# An Antibody on a Basic Wing and an Acidic Helix: Substitutions Against YhcF

## The starting design and how it sits

The target is YhcF, a DNA-binding transcriptional regulator of the GntR family from Actinomycetes; such regulators typically bind DNA through a winged-helix domain. The binder is an antibody Fv, a heavy and a light variable domain, with each chain numbered sequentially from its first residue. Every structure described here was modelled, and the effect of each substitution was inferred from how a structure prediction model rated the interface; nothing was measured, and whether any of these designs binds is unknown.

Target sequence: MDESRPIFIQIAEQIENDIIDGSLPEGGQIPSTNEFAAFLRVNPATALKGVTRLVDDGIVEKRRGIGMFVTIGARERLVERRRAGFAAEFLRPLIIEAEKLGIDIDELAGMLRAERIQS

Starting design: VH: QVQLVQSGPEVKKPGASVKVSCKASGYTFTNYDISWVRQAPGQGLEWLGWINPYRGKTNYAQKFQGRVTMTTDTSTSTASMELRSLRSDDTAVYYCARQKSLDDDDDLPNYIISFDPWGQGTLVTVSS VL: DIQMTQSPVSLSASVGDRVTITCRASQSIGMYLNWYQQKPGRAPKLLIYYADILKTGGPSRFSGRGSETEFSLTISSLQPEDFATYYCQQFHSEPLTFGQGTKLEIK

A model of the two together, with the target as the first chain:
Amino acid sequence: MDESRPIFIQIAEQIENDIIDGSLPEGGQIPSTNEFAAFLRVNPATALKGVTRLVDDGIVEKRRGIGMFVTIGARERLVERRRAGFAAEFLRPLIIEAEKLGIDIDELAGMLRAERIQS
Amino acid sequence: QVQLVQSGPEVKKPGASVKVSCKASGYTFTNYDISWVRQAPGQGLEWLGWINPYRGKTNYAQKFQGRVTMTTDTSTSTASMELRSLRSDDTAVYYCARQKSLDDDDDLPNYIISFDPWGQGTLVTVSS
Amino acid sequence: DIQMTQSPVSLSASVGDRVTITCRASQSIGMYLNWYQQKPGRAPKLLIYYADILKTGGPSRFSGRGSETEFSLTISSLQPEDFATYYCQQFHSEPLTFGQGTKLEIK
């Protein structure tokens, strides 16, 4: 858990990751706020904040009297958003650290290829 | 996109009634309540009540109890608010708003309610 | 009924300023507070819900904080489009009530 970021944001991102990887399929019902709180071992109010943010984002939708469901198209929208932020969140920090360590672009490219092979 | 589109402006005499309509689109109408809020010229915001389009249940602010009736038509995704026995101090812009809430069947100690989106507003003028 | 009192009632500020608007509840309302922005001739727009959650798509320069009876809305670096009237609103108890508003004007 990253202490520099609000916990309810991280809960929302964890649910998004489950949608992206298919554990929570589009059109499928997600666990209730209480079930998330119990599973993640967090305060119910914090879980509620996280789930409510996903409703705000249009990633999940409420069906009154039934529960919460993953919106059709949510996975693609999440993947698109993650791709759009990929450079800022992952590449820029990587490049900054590589510069500190004296790793030039050709060496960095080689390292990336080596890591992909071992994965 | 979620939209609430309201009926046009109204001019009424004291003692008359007015009915303002609010057509919803972009979401399942029965999943959220509709709240009504008004704003007198140059003044703040005042909540009138809500209606549950799923079961037709209403809850009116005590100030308006007996003068207001809220209804919905799920076949047209339309909410309506009627205010009776109009007075000059009922002159205001009347808004409908979708009441977003996570208050399903769970017995939760916590809940979140907000108004999002709002309709564009309907000016009701009461003058003799 | 729960009365919501905002201060100041009006405020003049310059682009780039840090601005803080406060909202006080007549009784404890936990975190059950929203903030709305309203520009002249327009409907209010949800800005912050549950005291501190910025609505999706809202500018990151806006933040909310507080609990119980004392709440604030902060704009870290004021922009020209931020000149509006701001309302707090409690959802702890019915009737749902709003603050009287804070009008933010350009200096």

In the starting model, the heavy chain lay over the target's basic stretch, K62 to R64. Heavy D33 formed a salt bridge with target R64, heavy N31 hydrogen-bonded to the backbone of K62 and R64, and heavy Y54 stacked against R64. The third heavy loop reached the target's helices, where heavy L102 met T52 and V55 and heavy I112 met L48, K49 and T52. The light chain covered the rest of the helical surface. Light Y49 packed against T52 and D56 and hydrogen-bonded to D56, light D52 paired with K49, light K55 paired with D56, and light I53 rested on F8 and K49.

Each trial below altered the running best, which was replaced only when a variant was predicted to be better.

## Trial 1: heavy D103→Q / light Y49→S

As a variant of the running best, here the starting design, heavy D103→Q / light Y49→S was predicted to be a much weaker binder of the target. The running best stayed as it was. Heavy D103 had only grazed target K62, whereas light Y49 had packed on T52 and D56 and hydrogen-bonded to D56. The variant could not be placed confidently, so its own contacts cannot be read. Serine is far smaller than tyrosine and has no aromatic ring, which may have left this surface uncovered, though the pair was not separated.

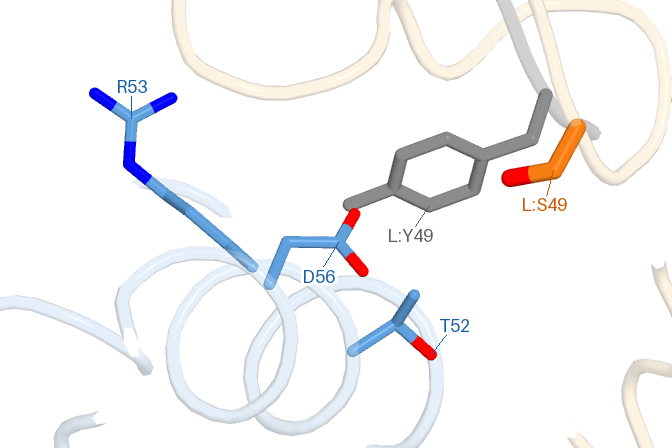
Light Y49→S, with target residues T52, R53 and D56; the old side chain is gray, the new one orange and the target's residues blue. Each close-up shows one of several predicted models, with close polar atoms joined by dashes; some don't hold up in repeat predictions, and the text doesn't count them.

## Trial 2: heavy T30→Y / heavy D33→Y

Owing to heavy T30→Y / heavy D33→Y, the complex was predicted to weaken greatly, and the substitutions were not kept. Both residues had met target R64, T30 through a backbone hydrogen bond and D33 through a salt bridge. The model gave no reliable placement for the variant. Tyrosine carries no negative charge to offer an arginine, so the lost charge pair at position 33 is a plausible cause; the share owed to T30→Y is unknown.

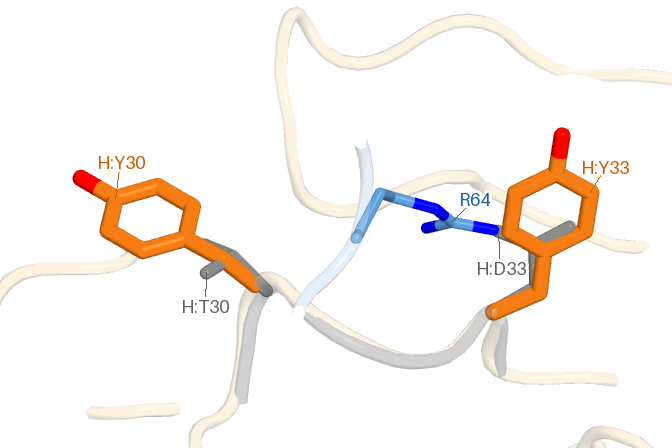
Heavy D33→Y and T30→Y near target R64, with the variant laid onto the earlier design's pose.

## Trial 3: heavy N31→D / heavy K100→L / heavy D106→E / heavy S114→W

Against the running best, heavy N31→D / K100→L / D106→E / S114→W was predicted to leave the binder a better binder, and it became the new running best. D31 packed on target R63 and R64 and kept a side-chain hydrogen bond to the backbone of R64. L100 packed on V55, which K100 had only brushed, and W114 covered T52 and D56, where S114 had made no steady contact. D106 touched nothing consistently, before or after. Some contacts disappeared, including the T30 backbone hydrogen bond to R64. The gains suggest that added nonpolar and aromatic surface suited the helix, but the four substitutions were not tested apart.

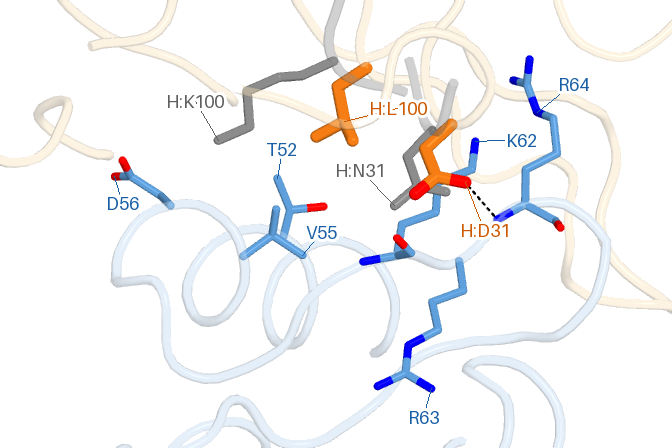
Heavy N31→D and K100→L, with target residues T52, V55, D56, K62, R63 and R64.

## Trial 4: heavy D33→Y / heavy Y54→Q / light I53→Y / light T56→Y

As a variant of the running best, heavy D33→Y / heavy Y54→Q / light I53→Y / light T56→Y was predicted to be a much weaker binder of the target, so none of it was carried forward. Heavy D33 had paired with target R64 and heavy Y54 had packed on it. Light I53 had packed on F8 and K49, and light T56 had hydrogen-bonded to D56 and D57. No trustworthy pose emerged for the variant. The loss of the acid facing R64 probably contributed, but four simultaneous changes leave the blame undivided.

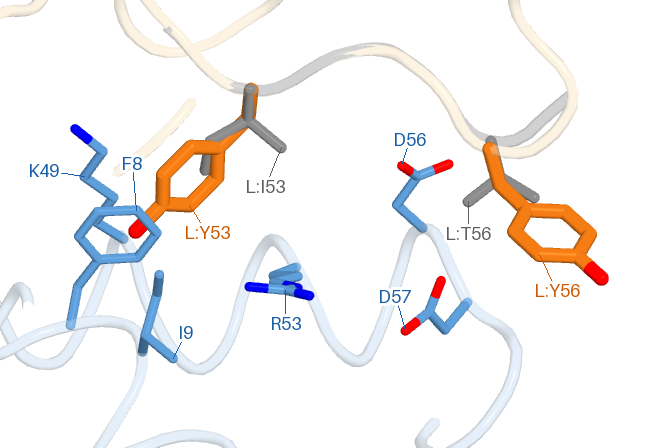
Light I53→Y and T56→Y, laid onto the earlier design's pose, with target residues F8, I9, K49, R53, D56 and D57.

## Trial 5: heavy N110→G / light M31→E

Owing to heavy N110→G / light M31→E, the complex was predicted to strengthen, and the variant became the running best. Light M31 had scarcely met target K49; E31 formed a salt bridge with it. Heavy N110 had held no steady contact, and G110 only grazed L48. The heavy T30 backbone hydrogen bond to R64 also returned. An acid opposite a lysine is the simplest explanation, although the glycine may have helped.

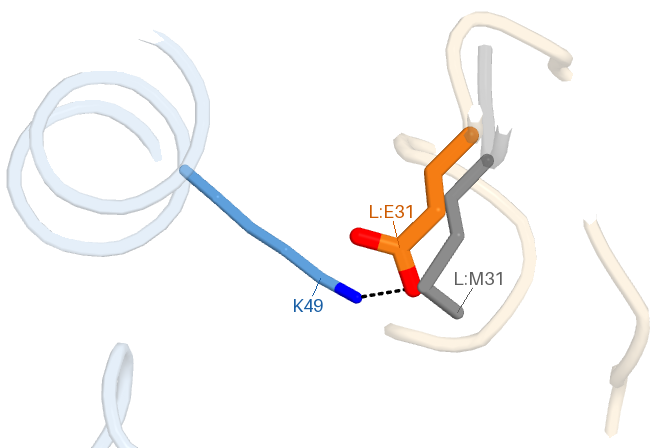
Light M31→E beside target K49.

## Trial 6: heavy D31→E / heavy P53→Q

Against the running best, heavy D31→E / heavy P53→Q was predicted to leave the binder essentially unchanged, and the running best was retained. E31 still packed on target R63 and R64 and hydrogen-bonded to the backbone of R64, but the backbone hydrogen bond from position 31 to K62 was gone. P53 had only skimmed R64, and Q53 made no steady contact. Aspartate and glutamate share a negative charge, which may be why this basic surface accepted either.

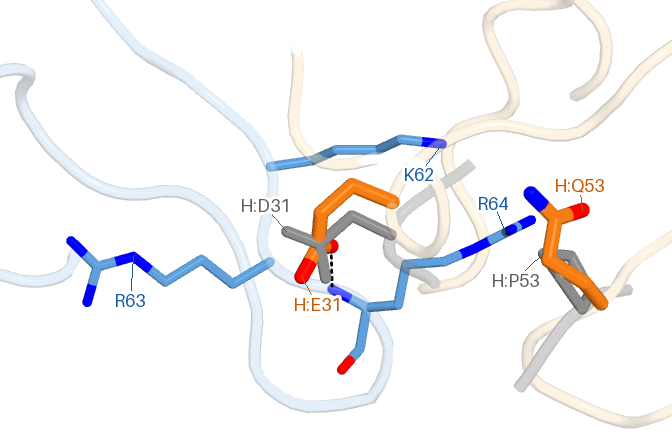
Heavy D31→E and P53→Q, with target residues K62, R63 and R64.

## Trial 7: heavy G110→L / heavy W114→K

As a variant of the running best, heavy G110→L / heavy W114→K was predicted to be a weaker binder of the target and was set aside. W114 had packed on target T52 and D56; K114 instead formed a salt bridge with D56. Meanwhile, light K55 lost its own salt bridge and packing with D56, and heavy D116 came close to D56, like charge near like. L110 gained no steady contact. The new lysine seems to have replaced an existing charge pair while giving up aromatic surface.

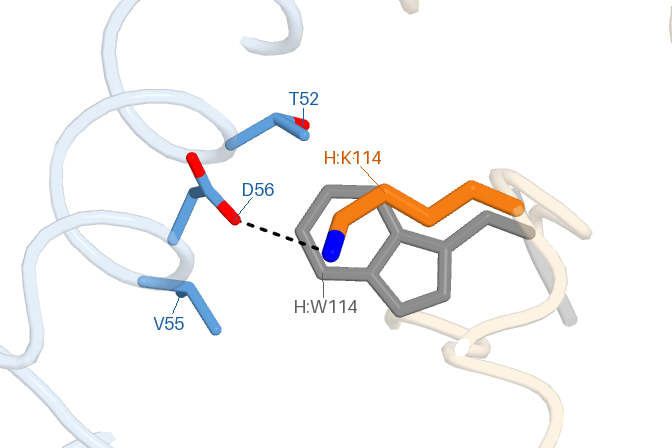
Heavy W114→K, with target residues T52, V55 and D56.

## Trial 8: heavy D33→Y / heavy Y54→F

Owing to heavy D33→Y / heavy Y54→F, the complex was predicted to weaken, and the running best stood. This time the variant's contacts could be read. Y33 packed on target R64 but made no salt bridge, while F54 packed on R64 just as Y54 had. The missing negative charge at position 33 is therefore the likelier cause, though this trial alone does not prove it.

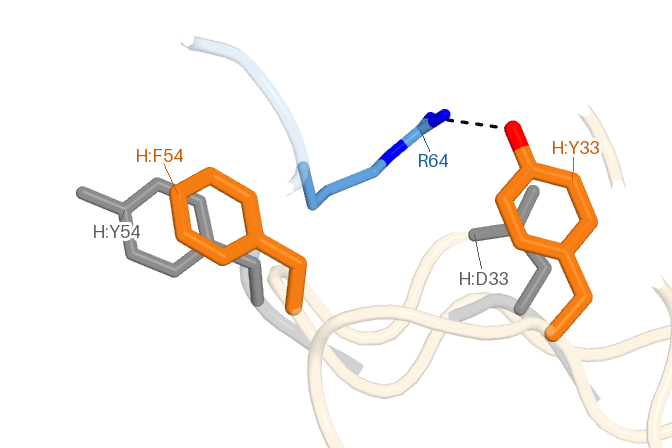
Heavy Y54→F and D33→Y around target R64.

## Trial 9: heavy D33→K / light Y49→L

Against the running best, heavy D33→K / light Y49→L was predicted to leave the binder a much poorer binder, and it was not adopted. D33 had paired with target R64; light Y49 had packed on T52, R53 and D56 and hydrogen-bonded to D56. The variant had no dependable pose. Lysine would set positive charge against R64, a likely source of repulsion, but leucine's lack of a ring and hydroxyl could matter as much.

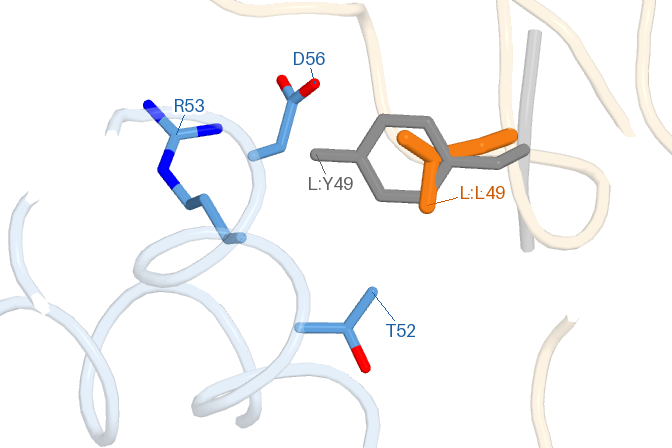
Light Y49→L, with target residues T52, R53 and D56.

## Trial 10: heavy D103→E / light E31→D / light Y32→M / light Y49→Q

As a variant of the running best, heavy D103→E / light E31→D / light Y32→M / light Y49→Q was predicted to be a much weaker binder of the target, and the running best remained. Heavy D103 had by now formed salt bridges with target K62 and R64; E103 only hydrogen-bonded to T33, while neighboring D104 took up pairing with K62 and R64. Light D31 kept the salt bridge with K49, and M32 lost the slight touch on A45. Light Q49 packed on D56 alone, without T52, R53 or the hydrogen bond. Glutamine's smaller, nonaromatic side chain may account for part of the fall; the rest cannot be apportioned.

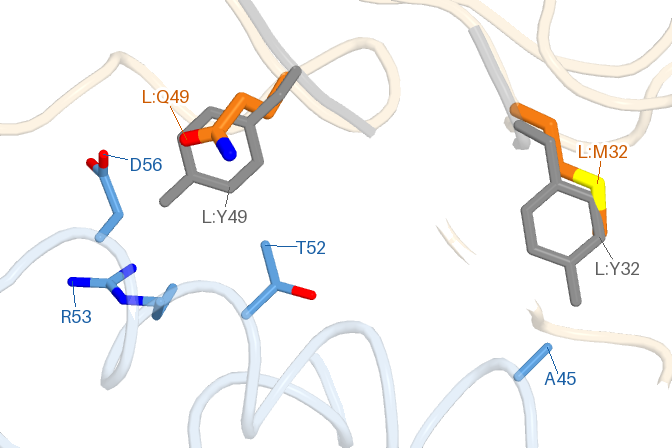
Light Y49→Q and Y32→M, with target residues A45, T52, R53 and D56.

## Trial 11: heavy S101→D / light Y49→K

Owing to heavy S101→D / light Y49→K, the complex was predicted to weaken greatly, and neither substitution was kept. Heavy S101 had made a backbone hydrogen bond to target K62, and light Y49 had covered T52, R53 and D56. The variant's pose was too uncertain to interpret. Lysine could in principle pair with D56, so charge explains little here; loss of the aromatic ring is a more plausible reason, with S101→D an unresolved partner.

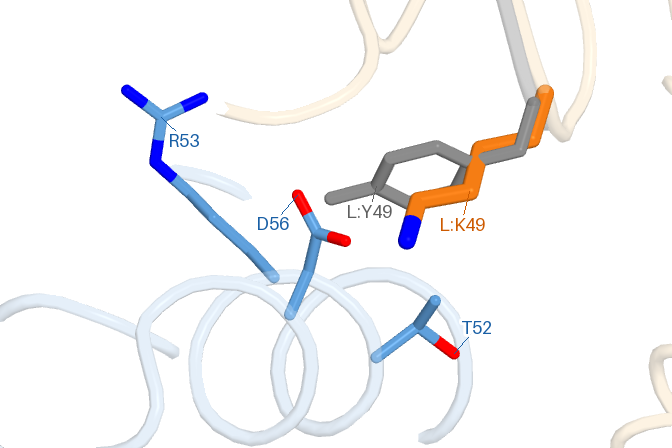
Light Y49→K, with target residues T52, R53 and D56.

## Trial 12: heavy N52→S / heavy S101→D / heavy D103→Y / light I53→E

Against the running best, heavy N52→S / heavy S101→D / heavy D103→Y / light I53→E was predicted to leave the binder a poorer binder, so the running best was unchanged. Light E53 kept its packing on target F8 and K49 and added salt bridges with K49 and R53. Heavy D101 preserved the backbone hydrogen bond to K62, and position 52 still merely grazed R64. Heavy Y103, however, had none of D103's contacts with K62, R64 and G65. Removing an acid from basic surroundings may have cost more than the new light-chain charge pairs returned.

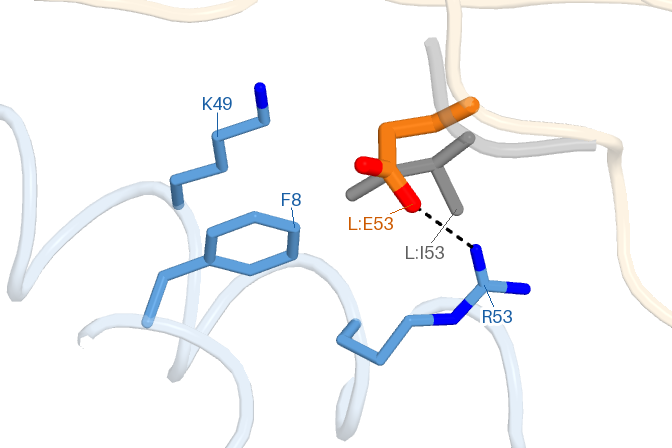
Light I53→E, with target residues F8, K49 and R53.

## Trial 13: heavy N52→K / light I53→L

As a variant of the running best, heavy N52→K / light I53→L was predicted to be an equally effective binder of the target, to within a small margin, and it was not carried forward. Light L53 packed on target F8 and K49 as I53 had. Heavy K52 lost a marginal touch on R64, and the T30 backbone hydrogen bond to R64 disappeared. Leucine and isoleucine are similar in size and greasiness, which fits the small effect.

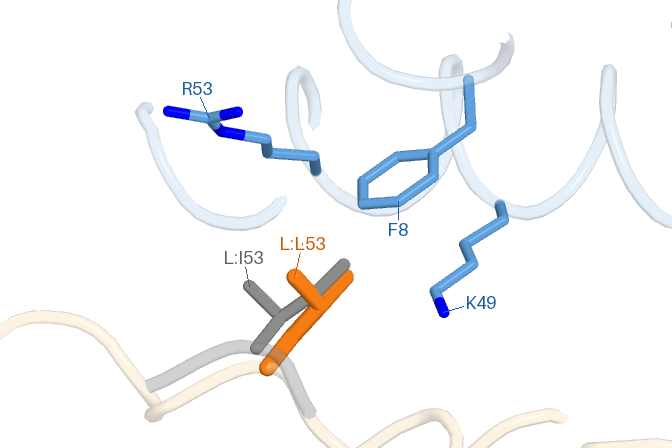
Light I53→L, with target residues F8, K49 and R53.

## Trial 14: light E31→Q / light I53→F

Owing to light E31→Q / light I53→F, the complex was predicted to stay about as strong as before, and the running best was kept. Q31 exchanged the salt bridge with target K49 for a hydrogen bond, while F53 packed on F8, K49 and also R53. Elsewhere, heavy Y32 packed on K62, and heavy D103 and D104 gained contacts with T33 and K62. A weaker polar contact may have been offset by the larger nonpolar side chain.

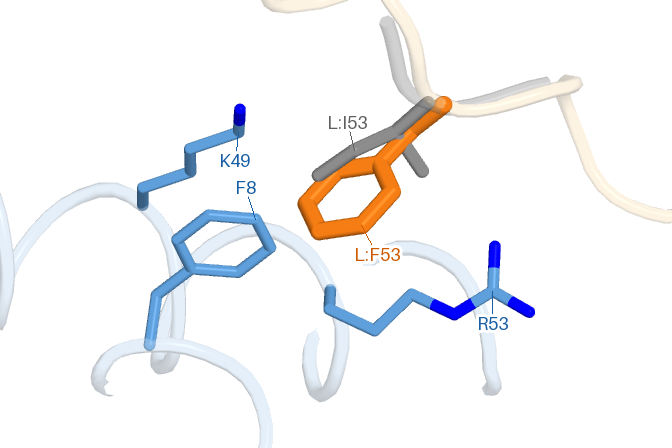
Light I53→F, with target residues F8, K49 and R53.

## Trial 15: heavy Y54→F / light Y32→L

Against the running best, heavy Y54→F / light Y32→L was predicted to leave the binder nearly unchanged, and the running best held its place. Heavy F54 packed on target R64 as Y54 had, which suggests that the ring matters more there than the hydroxyl. Light L32 lost only a faint contact with A45.

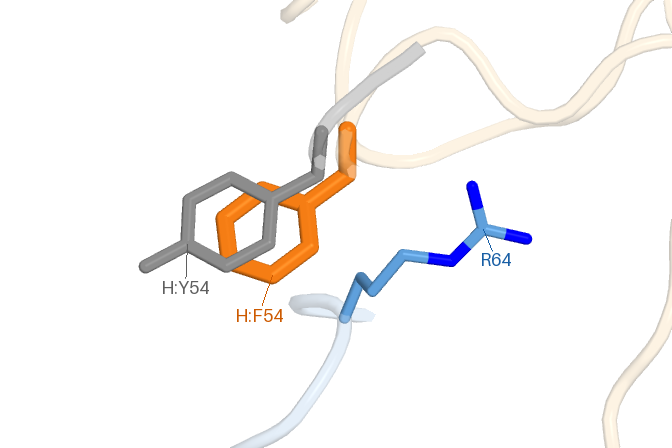
Heavy Y54→F against target R64.

## Trial 16: light Y32→F / light I53→L

As a variant of the running best, light Y32→F / light I53→L was predicted to be a stronger binder of the target, and it became the new running best. F32 packed on target A45, which Y32 had barely reached, and L53 again packed on F8 and K49. Heavy Y32, D103 and D104 also gained contacts with K62 and T33, but similar gains had accompanied no clear change in Trial 14, so they do not explain the result. A nonpolar ring against alanine is a reasonable inference, since I53→L had made little difference alongside N52→K.

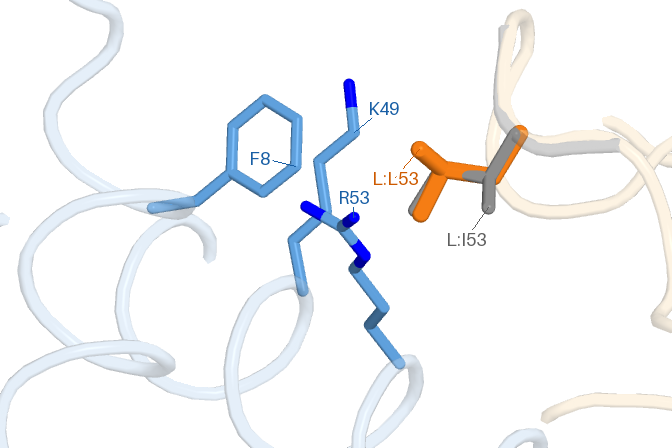
Light I53→L, with target residues F8, K49 and R53.

## The final design

The last running best was the overall best, predicted to be far better than the starting design. It carried heavy N31→D, K100→L, D106→E, N110→G and S114→W, and light M31→E, Y32→F and I53→L.

Final design: VH: QVQLVQSGPEVKKPGASVKVSCKASGYTFTDYDISWVRQAPGQGLEWLGWINPYRGKTNYAQKFQGRVTMTTDTSTSTASMELRSLRSDDTAVYYCARQLSLDDDEDLPGYIIWFDPWGQGTLVTVSS VL: DIQMTQSPVSLSASVGDRVTITCRASQSIGEFLNWYQQKPGRAPKLLIYYADLLKTGGPSRFSGRGSETEFSLTISSLQPEDFATYYCQQFHSEPLTFGQGTKLEIK

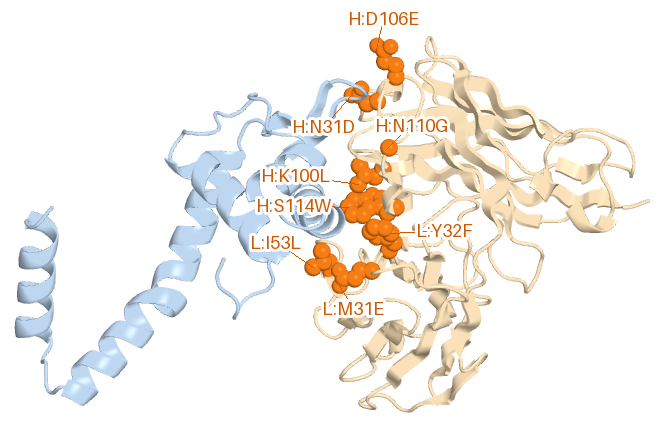
The whole final complex, target pale blue and binder pale orange, with the side chains that differ from the start as orange spheres.

## What this target wants from a binder

The predictions favor acids against the target's basic stretch. Heavy D33, paired with R64, is the clearest case: every set that replaced it, with tyrosine or lysine, was predicted to be worse, always in company. Heavy 31 suited aspartate or glutamate about equally. Heavy D103 also appears worth keeping, since glutamine, glutamate and tyrosine all fell in losing sets, though never alone. Beside these acids, heavy 54 wants an aromatic ring on R64, and phenylalanine seems to serve as well as tyrosine.

On the helical face, light Y49 looks central. Serine, leucine, glutamine and lysine each accompanied a large predicted loss, so an aromatic side chain that can also hydrogen-bond to D56 is the safest choice. Tryptophan at heavy 114 and leucine at heavy 100 arrived in a favorable set, and replacing that tryptophan with lysine came with a loss. Light K55 already answers D56, so a second lysine nearby may be redundant.

At the light chain's edge, a glutamate at position 31 suits K49, though glutamine was tolerated beside I53→F. Position 32 seems to prefer phenylalanine against A45, and position 53 accepts isoleucine, leucine or phenylalanine over F8 and K49. What the predictions advise against is removing the acid that faces R64, placing positive charge there, or trading light Y49 for a side chain without a ring.